The target is a helix-turn-helix transcriptional regulator from Bacteroides, or possibly one domain of it.

Target sequence: MHDIVTQRLNQFLVEKNITYKELSGMILMSETSLCRKLTGSRSLDLHTLISIVACLPDVSSEWLLRGKGRVCNSSSSISSDVLVEELKMENNLLKRKIQVLQELLEFKMEKIRAENGNIKK

Starting nanobody sequence: EVQLVESGGGLVQPGRSLTLSCAASGFTSSFPNMGWYRQAPGKQRELVAAIGYGEPNYADSVKGRFTISRDNAKNSIYLQMNSLRPEDTALYYCAALQIYPRYVTYWGQGTQVTVSS

Predicted starting complex, target first:
């Protein structure tokens, strides 16, 4: 069974023609393990989701998490060496923006764990 | 600057064991994913084993024979290779994925494992 974020991620992968083999290589994970997480045989953990988003700058985090806006960020064309260099520069900027989001997500996870630990402690 | 240094490779007979080590240095935060890749002459580099915050994961060809482990205190990962076969002969690379502050994959220089009958 897929949650909605996993369903959206699979939709993006199909639309961009990205295989699980390719994606698994980008995030240093076996294809088998990734496939289990994306097909619902195992849960998709937050660490794996963050790794996937970090290596797929074209996917819109707003769409992926909230279902709003466009599926892709504005730089979706892949054709020329000039475009590749501009995308590398944009990629670096987007990676910095994702860093802020990753810190926020990690902070929220720490708050959740601290709340559970305080209850149990 | 992040550096990955592999060690533990060598020449062994089929059926024997080796332990590979990879020490990471020069980082300011823990890596979410680390792993071992191998490349035999004339073949593409392939994943052997990876470990992150979750459970380890393995290529099908090494499941049950190889075990990856991680020592965060030493910033190191290890690959215990049991029941070695000639087809395991390859240059073994350590890899680490950094997500923060930016997406970067780091690679070691490699350590040779040769399994010869």
């Amino acid at each position: 069974m897929h949650d909605i974020v996993t369903q959206r991620l699979n939709q993006f992968l199909v639309e961009k023609n990205i295989t699980y083999k390719e994606l698994s290589g980008m995030i240093l994970m076996s294809e088998t393990s990734l496939c289990r997480k994306l097909t619902g045989s195992r849960s998709l953990d937050l660490h794996t989701l963050i790794s996937i988003v970090a290596c797929l700058p074209d996917v819109s985090s707003e769409w992926l998490l909230r279902g709003k806006g466009r599926v892709c960020n504005s730089s979706s064309s892949i054709s020329s060496d000039v475009l590749v260099e501009e995308l590398k520069m944009e990629n670096n900027l987007l990676k910095r923006k994702i860093q802020v989001l990753q810190e926020l997500l990690e902070f929220k996870m720490e708050k959740i764990r601290a709340e559970n630990g305080n209850i149990k402690k | 600057e992040v550096q990955l240094v592999e060690s533990g490779g060598g020449l062994v007979q089929p059926g024997r064991s080796l332990t590979l080590s990879c020490a990471a240095s020069g980082f300011t935060s823990s890596f979410p994913n680390m792993g071992w890749y191998r490349q035999a002459p004339g073949k593409q580099r392939e994943l052997v084993a990876a470990i992150g915050y979750g459970e380890p994961n393995y290529a099908d060809s090494v499941k049950g024979r190889f075990t990856i482990s991680r020592d965060n205190a030493k910033n190191s990962i290890y690959l215990q290779m049991n029941s070695l076969r000639p087809e395991d002969t390859a240059l073994y690379y350590c890899a680490a994925l950094q997500i923060y502050p930016r997406y970067v994959t780091y690679w070691g220089q490699g350590t040779q494992v040769t399994v010869s009958s």

All structures and binding effects described here come from a prediction model, not from experiments.

The first mutant changes proline 32 to leucine in the nanobody's CDR1 loop (residues are numbered sequentially along each chain). Predicted affinity rises. Pro32 has no stable contact with the target, whereas Leu32 rests against the target's helical residues His47 and Ser51. The longer nonpolar side chain probably covers surface that proline cannot reach. This mutant becomes the incumbent, the best design so far and the base for further changes.

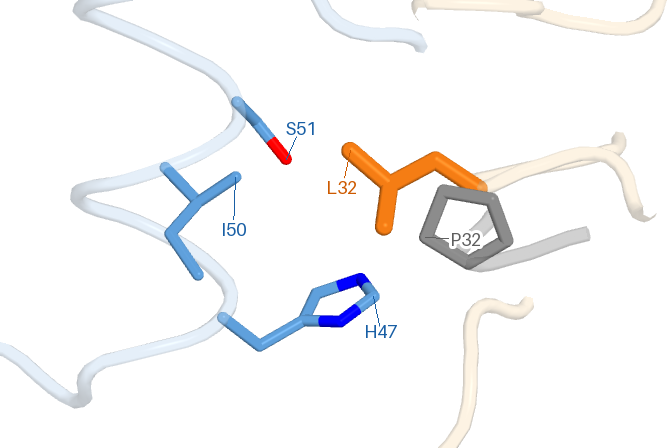
Proline 32 to leucine beside target His47, Ile50 and Ser51, with the old side chain in gray, the new one in orange and target residues in blue. In every panel, a dashed line is a polar contact in that particular model; only those that persist from model to model count as bonds in the text.

Changing threonine 105 to isoleucine, in CDR3, is predicted to be advantageous. Thr105 already touches the target's Leu28, and Ile105 keeps that contact while adding target Met26. Isoleucine branches like threonine but is larger and has no hydroxyl, which plausibly suits these two greasy neighbours. The incumbent now carries Leu32 and Ile105.

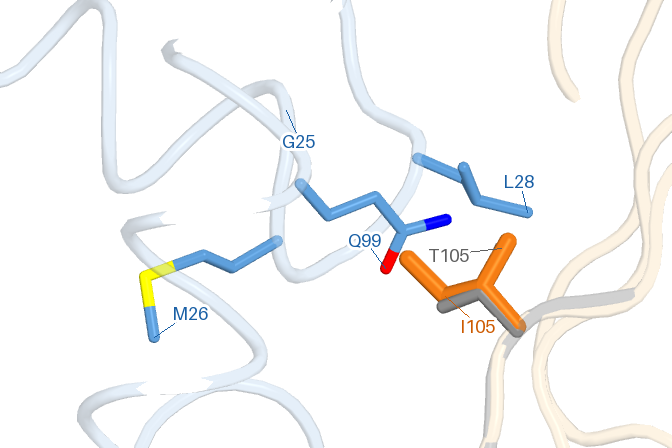
Threonine 105 to isoleucine near target Met26 and Leu28, with the old binder overlaid on the new pose.

The next mutant returns leucine 32 to proline and changes leucine 97 to glycine in CDR3. Predicted affinity falls steeply, and the model cannot place the binder with confidence. The pair removes both the side chain that meets target His47 and Ser51 and the one that lies against target Ile27 and Leu28. Either loss could matter, and this mutant cannot apportion the blame.

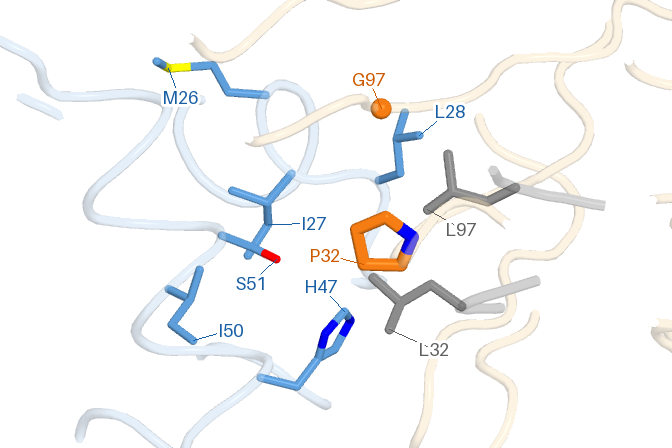
Leucine 32 to proline and leucine 97 to glycine, with target Ile27, Leu28, His47 and Ser51.

In CDR2, asparagine 57 to isoleucine is predicted to be severely damaging. The incumbent's Asn57 hydrogen bonds to the backbone of target Ser30 and touches target Ser33, while the mutant has no reliable binding arrangement. Isoleucine's side chain cannot form hydrogen bonds, so it is likely a poor partner for this polar stretch.

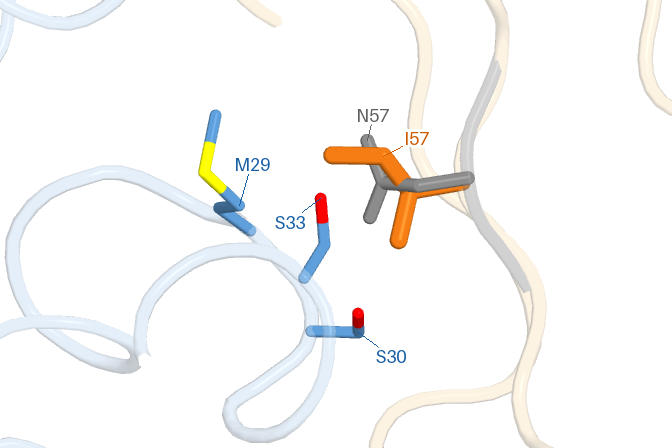
Asparagine 57 to isoleucine, overlaid on the earlier pose beside target Met29, Ser30 and Ser33.

When asparagine 57 to leucine is combined with isoleucine 105 to leucine, predicted affinity drops far below the incumbent's. No dependable complex emerges. Leu57 cannot supply a side-chain hydrogen bond to target Ser30, which may be explanation enough. Leu105 could also fit target Met26 and Leu28 differently from isoleucine, but its own effect is hidden in the pair.

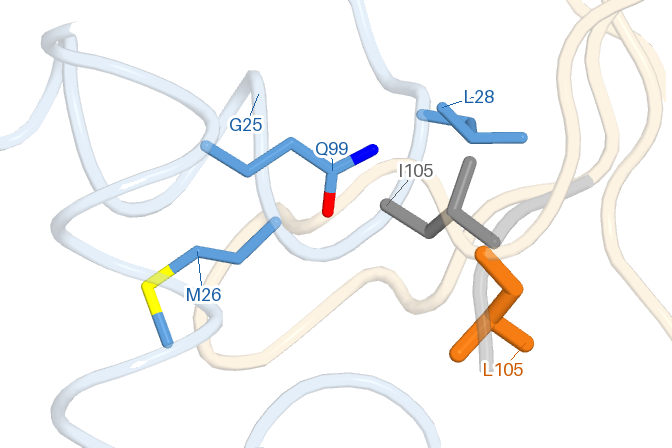
Isoleucine 105 to leucine, overlaid on the earlier pose near target Met26 and Leu28.

A single change, isoleucine 105 to serine, brings a large fall in predicted affinity. The binder's placement becomes uncertain once the side chain covering target Met26 and Leu28 is swapped for a small polar one. Together with the earlier gain over threonine, this suggests that the patch rewards nonpolar bulk.

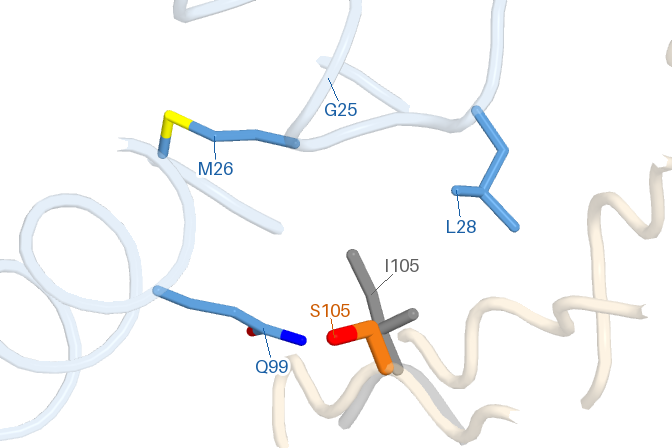
Isoleucine 105 to serine, set on the earlier pose with target Met26 and Leu28.

Pairing asparagine 33 to tyrosine in CDR1 with isoleucine 99 to proline in CDR3 is predicted to be very damaging. In the incumbent, Asn33 hydrogen bonds to the target's Ile27 backbone, His47 and Ser51, while Ile99 sits against target Ala54. The mutant yields no trustworthy structure of the complex. Tyrosine may be too big for the asparagine's niche, and proline may distort CDR3, but the two effects cannot be separated.

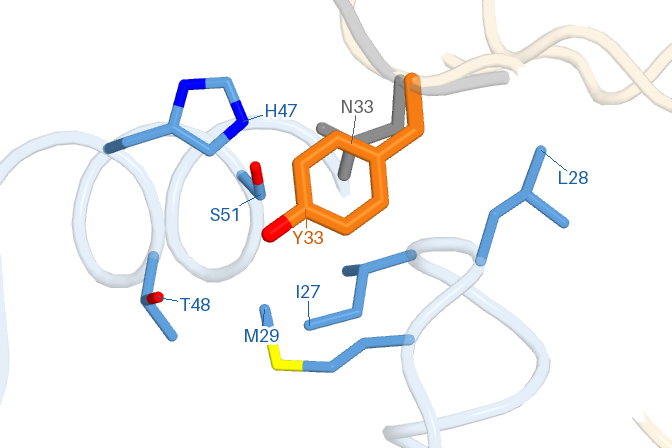
Asparagine 33 to tyrosine, overlaid on the earlier pose among target Ile27, His47 and Ser51.

With leucine 97 changed to phenylalanine, predicted affinity falls sharply. Leu97 nestles against target Ile27 and Leu28, but with Phe97 the model finds no convincing way to dock the binder. Both side chains are hydrophobic, so shape is the likely issue: a broad, rigid ring may not fit where leucine does.

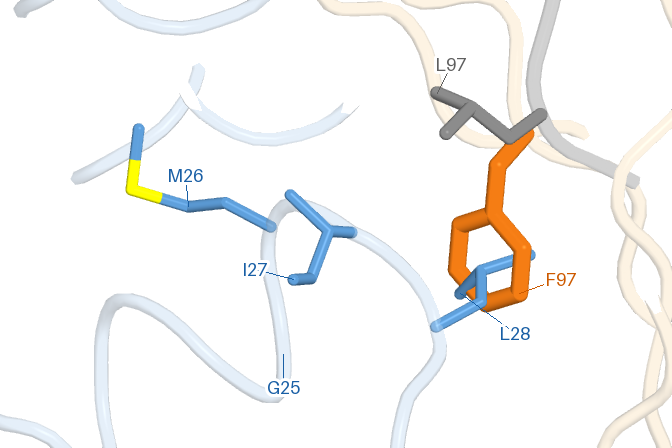
Leucine 97 to phenylalanine, placed on the earlier pose beside target Ile27 and Leu28.

Two CDR2 changes together, tyrosine 53 to aspartate and asparagine 57 to serine, are predicted to be tolerated. Asp53 touches target His47 as the tyrosine does. Ser57 preserves the hydrogen bond to the backbone of target Ser30 and leans on that residue instead of target Ser33. The binder shifts, and its framework Arg45 loses a salt bridge to target Glu103. Serine seems able to do asparagine's polar job, but with no clear gain the incumbent stays.

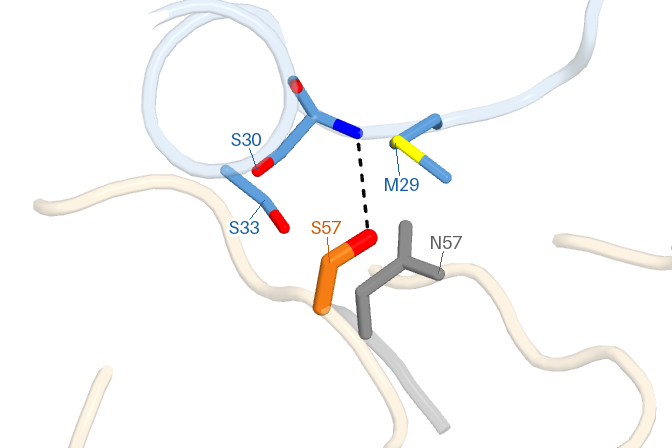
Asparagine 57 to serine, with target Met29, Ser30 and Ser33.

Asparagine 57 to serine is next combined with leucine 97 to glycine, and predicted affinity falls a long way. Ser57 again bonds to the backbone of target Ser30, but Gly97 only grazes target Leu28, where leucine covers both Ile27 and Leu28. As the binder moves, its Asn33 and Tyr103 gain contacts with target Leu28 and Ala54, respectively. Its Arg45, Tyr103 and Ile105 lose theirs with target Glu103, Arg96 and Met26. Since Ser57 is tolerated in the previous mutant, the missing leucine is the likelier cause.

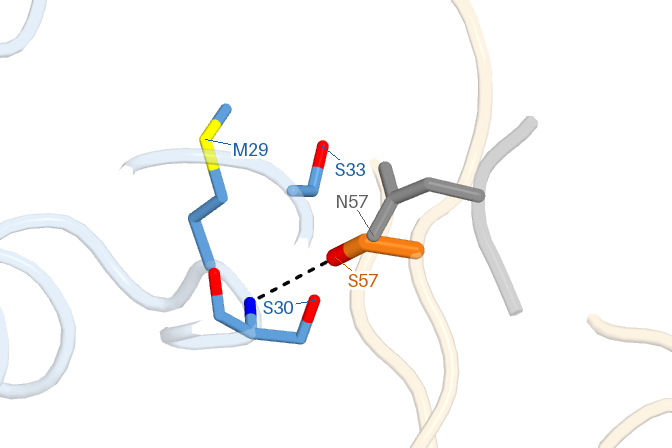
Asparagine 57 to serine in this mutant, beside target Met29, Ser30 and Ser33.

Near the base of CDR3, alanine 96 to tryptophan is predicted to be highly damaging. Ala96 only brushes target Leu28, and with tryptophan there the binder has no well-defined position. A faint contact need not mean spare room: the large ring may crowd the interface or the nanobody's own loop.

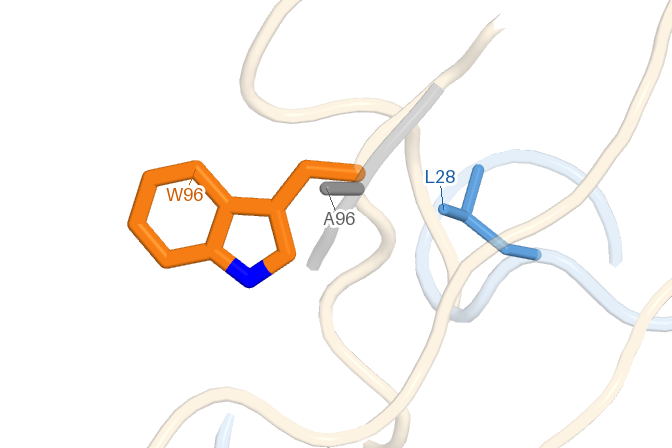
Alanine 96 to tryptophan, overlaid on the earlier pose next to target Leu28.

Another mutant changes the binder's serine 30 to aspartate in CDR1 and proline 56 to threonine in CDR2. Predicted affinity rises. Neither position has a stable target contact before or after, but the binder settles differently. Its Glu55 gains a hydrogen bond to target Ser33 and a salt bridge to target Lys37, while also approaching the like-charged target Asp45. Binder Asn33 loses its hydrogen bond to target Ser51, and binder Arg45 its salt bridge to target Glu103. Removing the proline may free neighbouring Glu55 to reach its new partners, though neither change can be credited alone. Both join Leu32 and Ile105 in the incumbent.

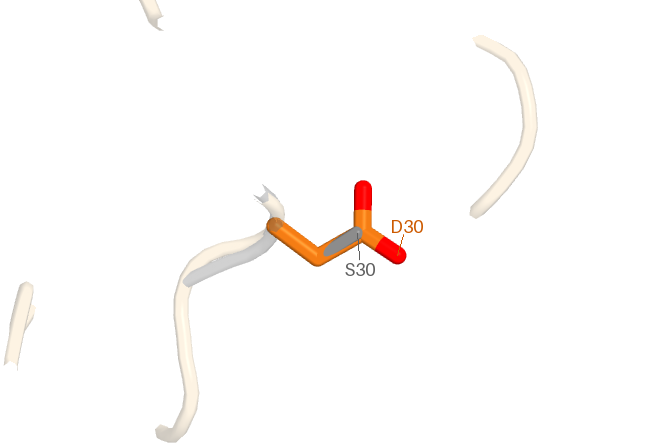
Serine 30 to aspartate, with the old binder overlaid on the new pose and no target residue near enough to draw.

Changing alanine 96 to threonine lowers predicted affinity. Like alanine, Thr96 hardly reaches target Leu28. Elsewhere, binder Tyr103 gains a contact with target Met26, and binder Leu32 loses one with target Ser51. The contacts at position 96 do not explain the decline, so the effect may be indirect.

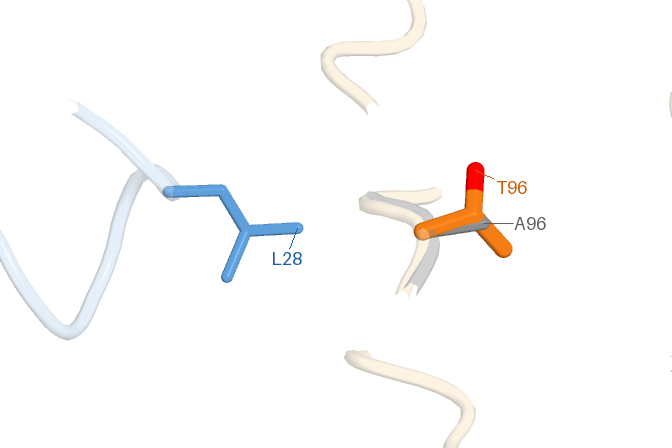
Alanine 96 to threonine near target Leu28, with the old binder overlaid on the new pose.

For tyrosine 103 to isoleucine, in CDR3, the model predicts a large loss of affinity. Tyr103 hydrogen bonds to the backbone of target Met26 and lies against target Ala54 and Cys55. Ile103 retains only the Cys55 contact, the binder shifts, and its Ile105 parts from target Met26. Tyrosine probably suits this spot because it offers both a broad ring and a hydrogen-bonding tip.

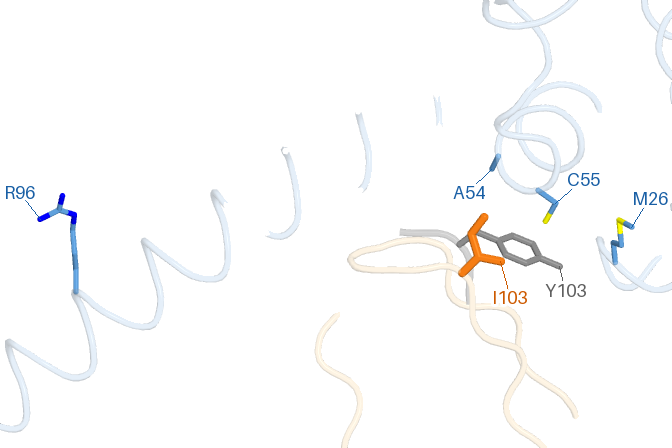
Tyrosine 103 to isoleucine, with target Met26, Ala54, Cys55 and Arg96.

Asparagine 57 to lysine is predicted to be strongly damaging. In the current incumbent, Asn57 hydrogen bonds to both the backbone and the side chain of target Ser30, whereas the lysine mutant cannot be docked reliably. Lysine can donate hydrogen bonds too, so polarity alone appears insufficient. Its positive charge or its long, flexible chain may be the obstacle.

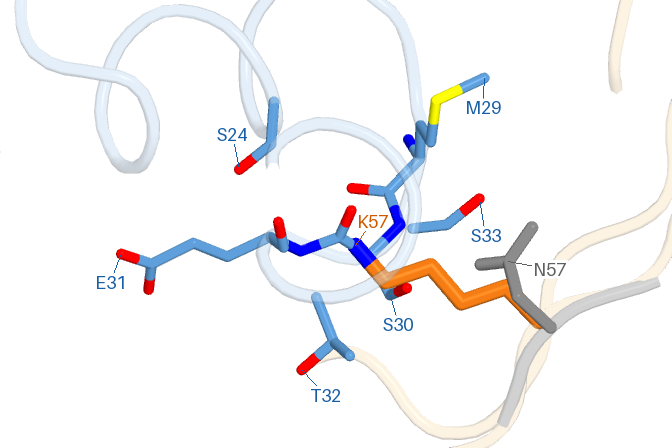
Asparagine 57 to lysine, set on the earlier pose near target Ser30, Glu31, Thr32 and Ser33.

With alanine 96 changed to lysine, predicted affinity falls drastically. Ala96 makes only a glancing contact with target Leu28, yet the lysine mutant has no credible bound position. Threonine, lysine and tryptophan all fare worse than alanine, the two larger ones by the most, which suggests that space here is tight.

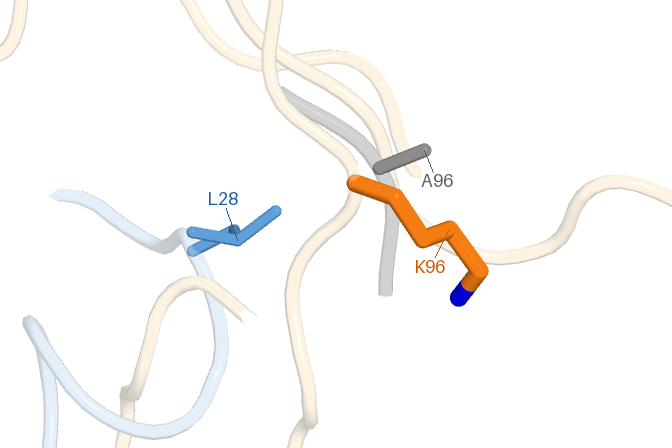
Alanine 96 to lysine, overlaid on the earlier pose beside target Leu28.

Changing asparagine 57 to tryptophan leaves predicted affinity about level. Trp57 gives up the hydrogen bonds to target Ser30, but forms one to target Ser33 and spreads across target Met29, Ser30 and Ser33. Binder Asn33 and Tyr103 also pick up contacts with target Leu28 and Met26, respectively. Position 57 thus seems to accept very different sizes if the side chain is uncharged and can hydrogen bond. The incumbent keeps its asparagine.

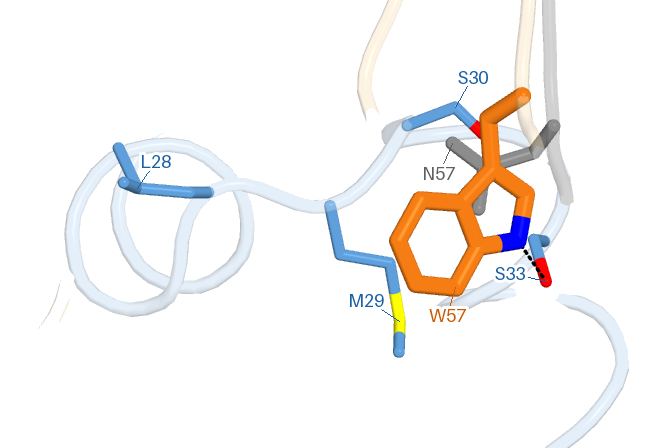
Asparagine 57 to tryptophan, with target Leu28, Met29, Ser30 and Ser33.

The best design overall carries four changes: serine 30 to aspartate, proline 32 to leucine, proline 56 to threonine and threonine 105 to isoleucine. It is predicted to bind far better than the starting nanobody, although the model is only moderately confident of its interface.

Final nanobody sequence: EVQLVESGGGLVQPGRSLTLSCAASGFTSDFLNMGWYRQAPGKQRELVAAIGYGETNYADSVKGRFTISRDNAKNSIYLQMNSLRPEDTALYYCAALQIYPRYVIYWGQGTQVTVSS

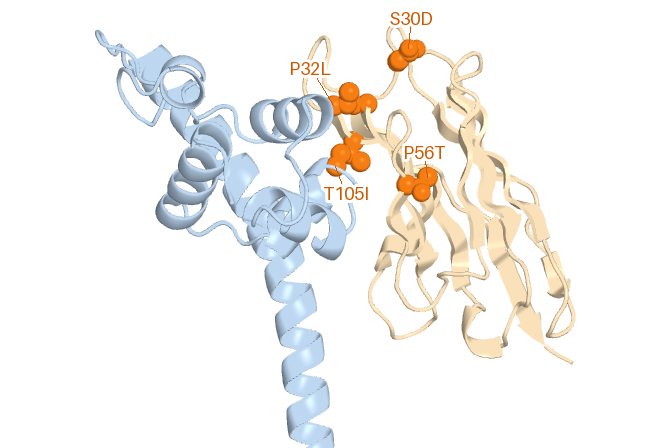
The whole final complex, with the target in pale blue, the binder in pale orange and the side chains that differ from the start as orange spheres.

Against this target, the predictions favor a binder that covers the hydrophobic run of Met26, Ile27 and Leu28 with well-fitted nonpolar side chains. In this nanobody that means Leu97 and Ile105, with Tyr37 and Ala95 also meeting target Leu28. Binder Asn33 and Tyr103 hydrogen bond to the backbone of the same run. Along the neighbouring target helix, binder Leu32 covers His47 and Ser51, while binder Ile99 and Tyr103 between them cover Ala54 and Cys55.

At the polar edge, near target Ser30 and Ser33, the predictions favor an uncharged, hydrogen-bonding side chain at binder position 57: asparagine, tryptophan or, at least alongside Asp53, serine. The best design also sets its acidic Glu55 against target Lys37 and Arg42, though that residue's contribution is never isolated. The choices to avoid in the binder, by these predictions, are an aliphatic side chain or lysine at 57, side chains larger than alanine at 96, glycine or phenylalanine at 97, isoleucine in place of Tyr103, and a small polar residue at 105.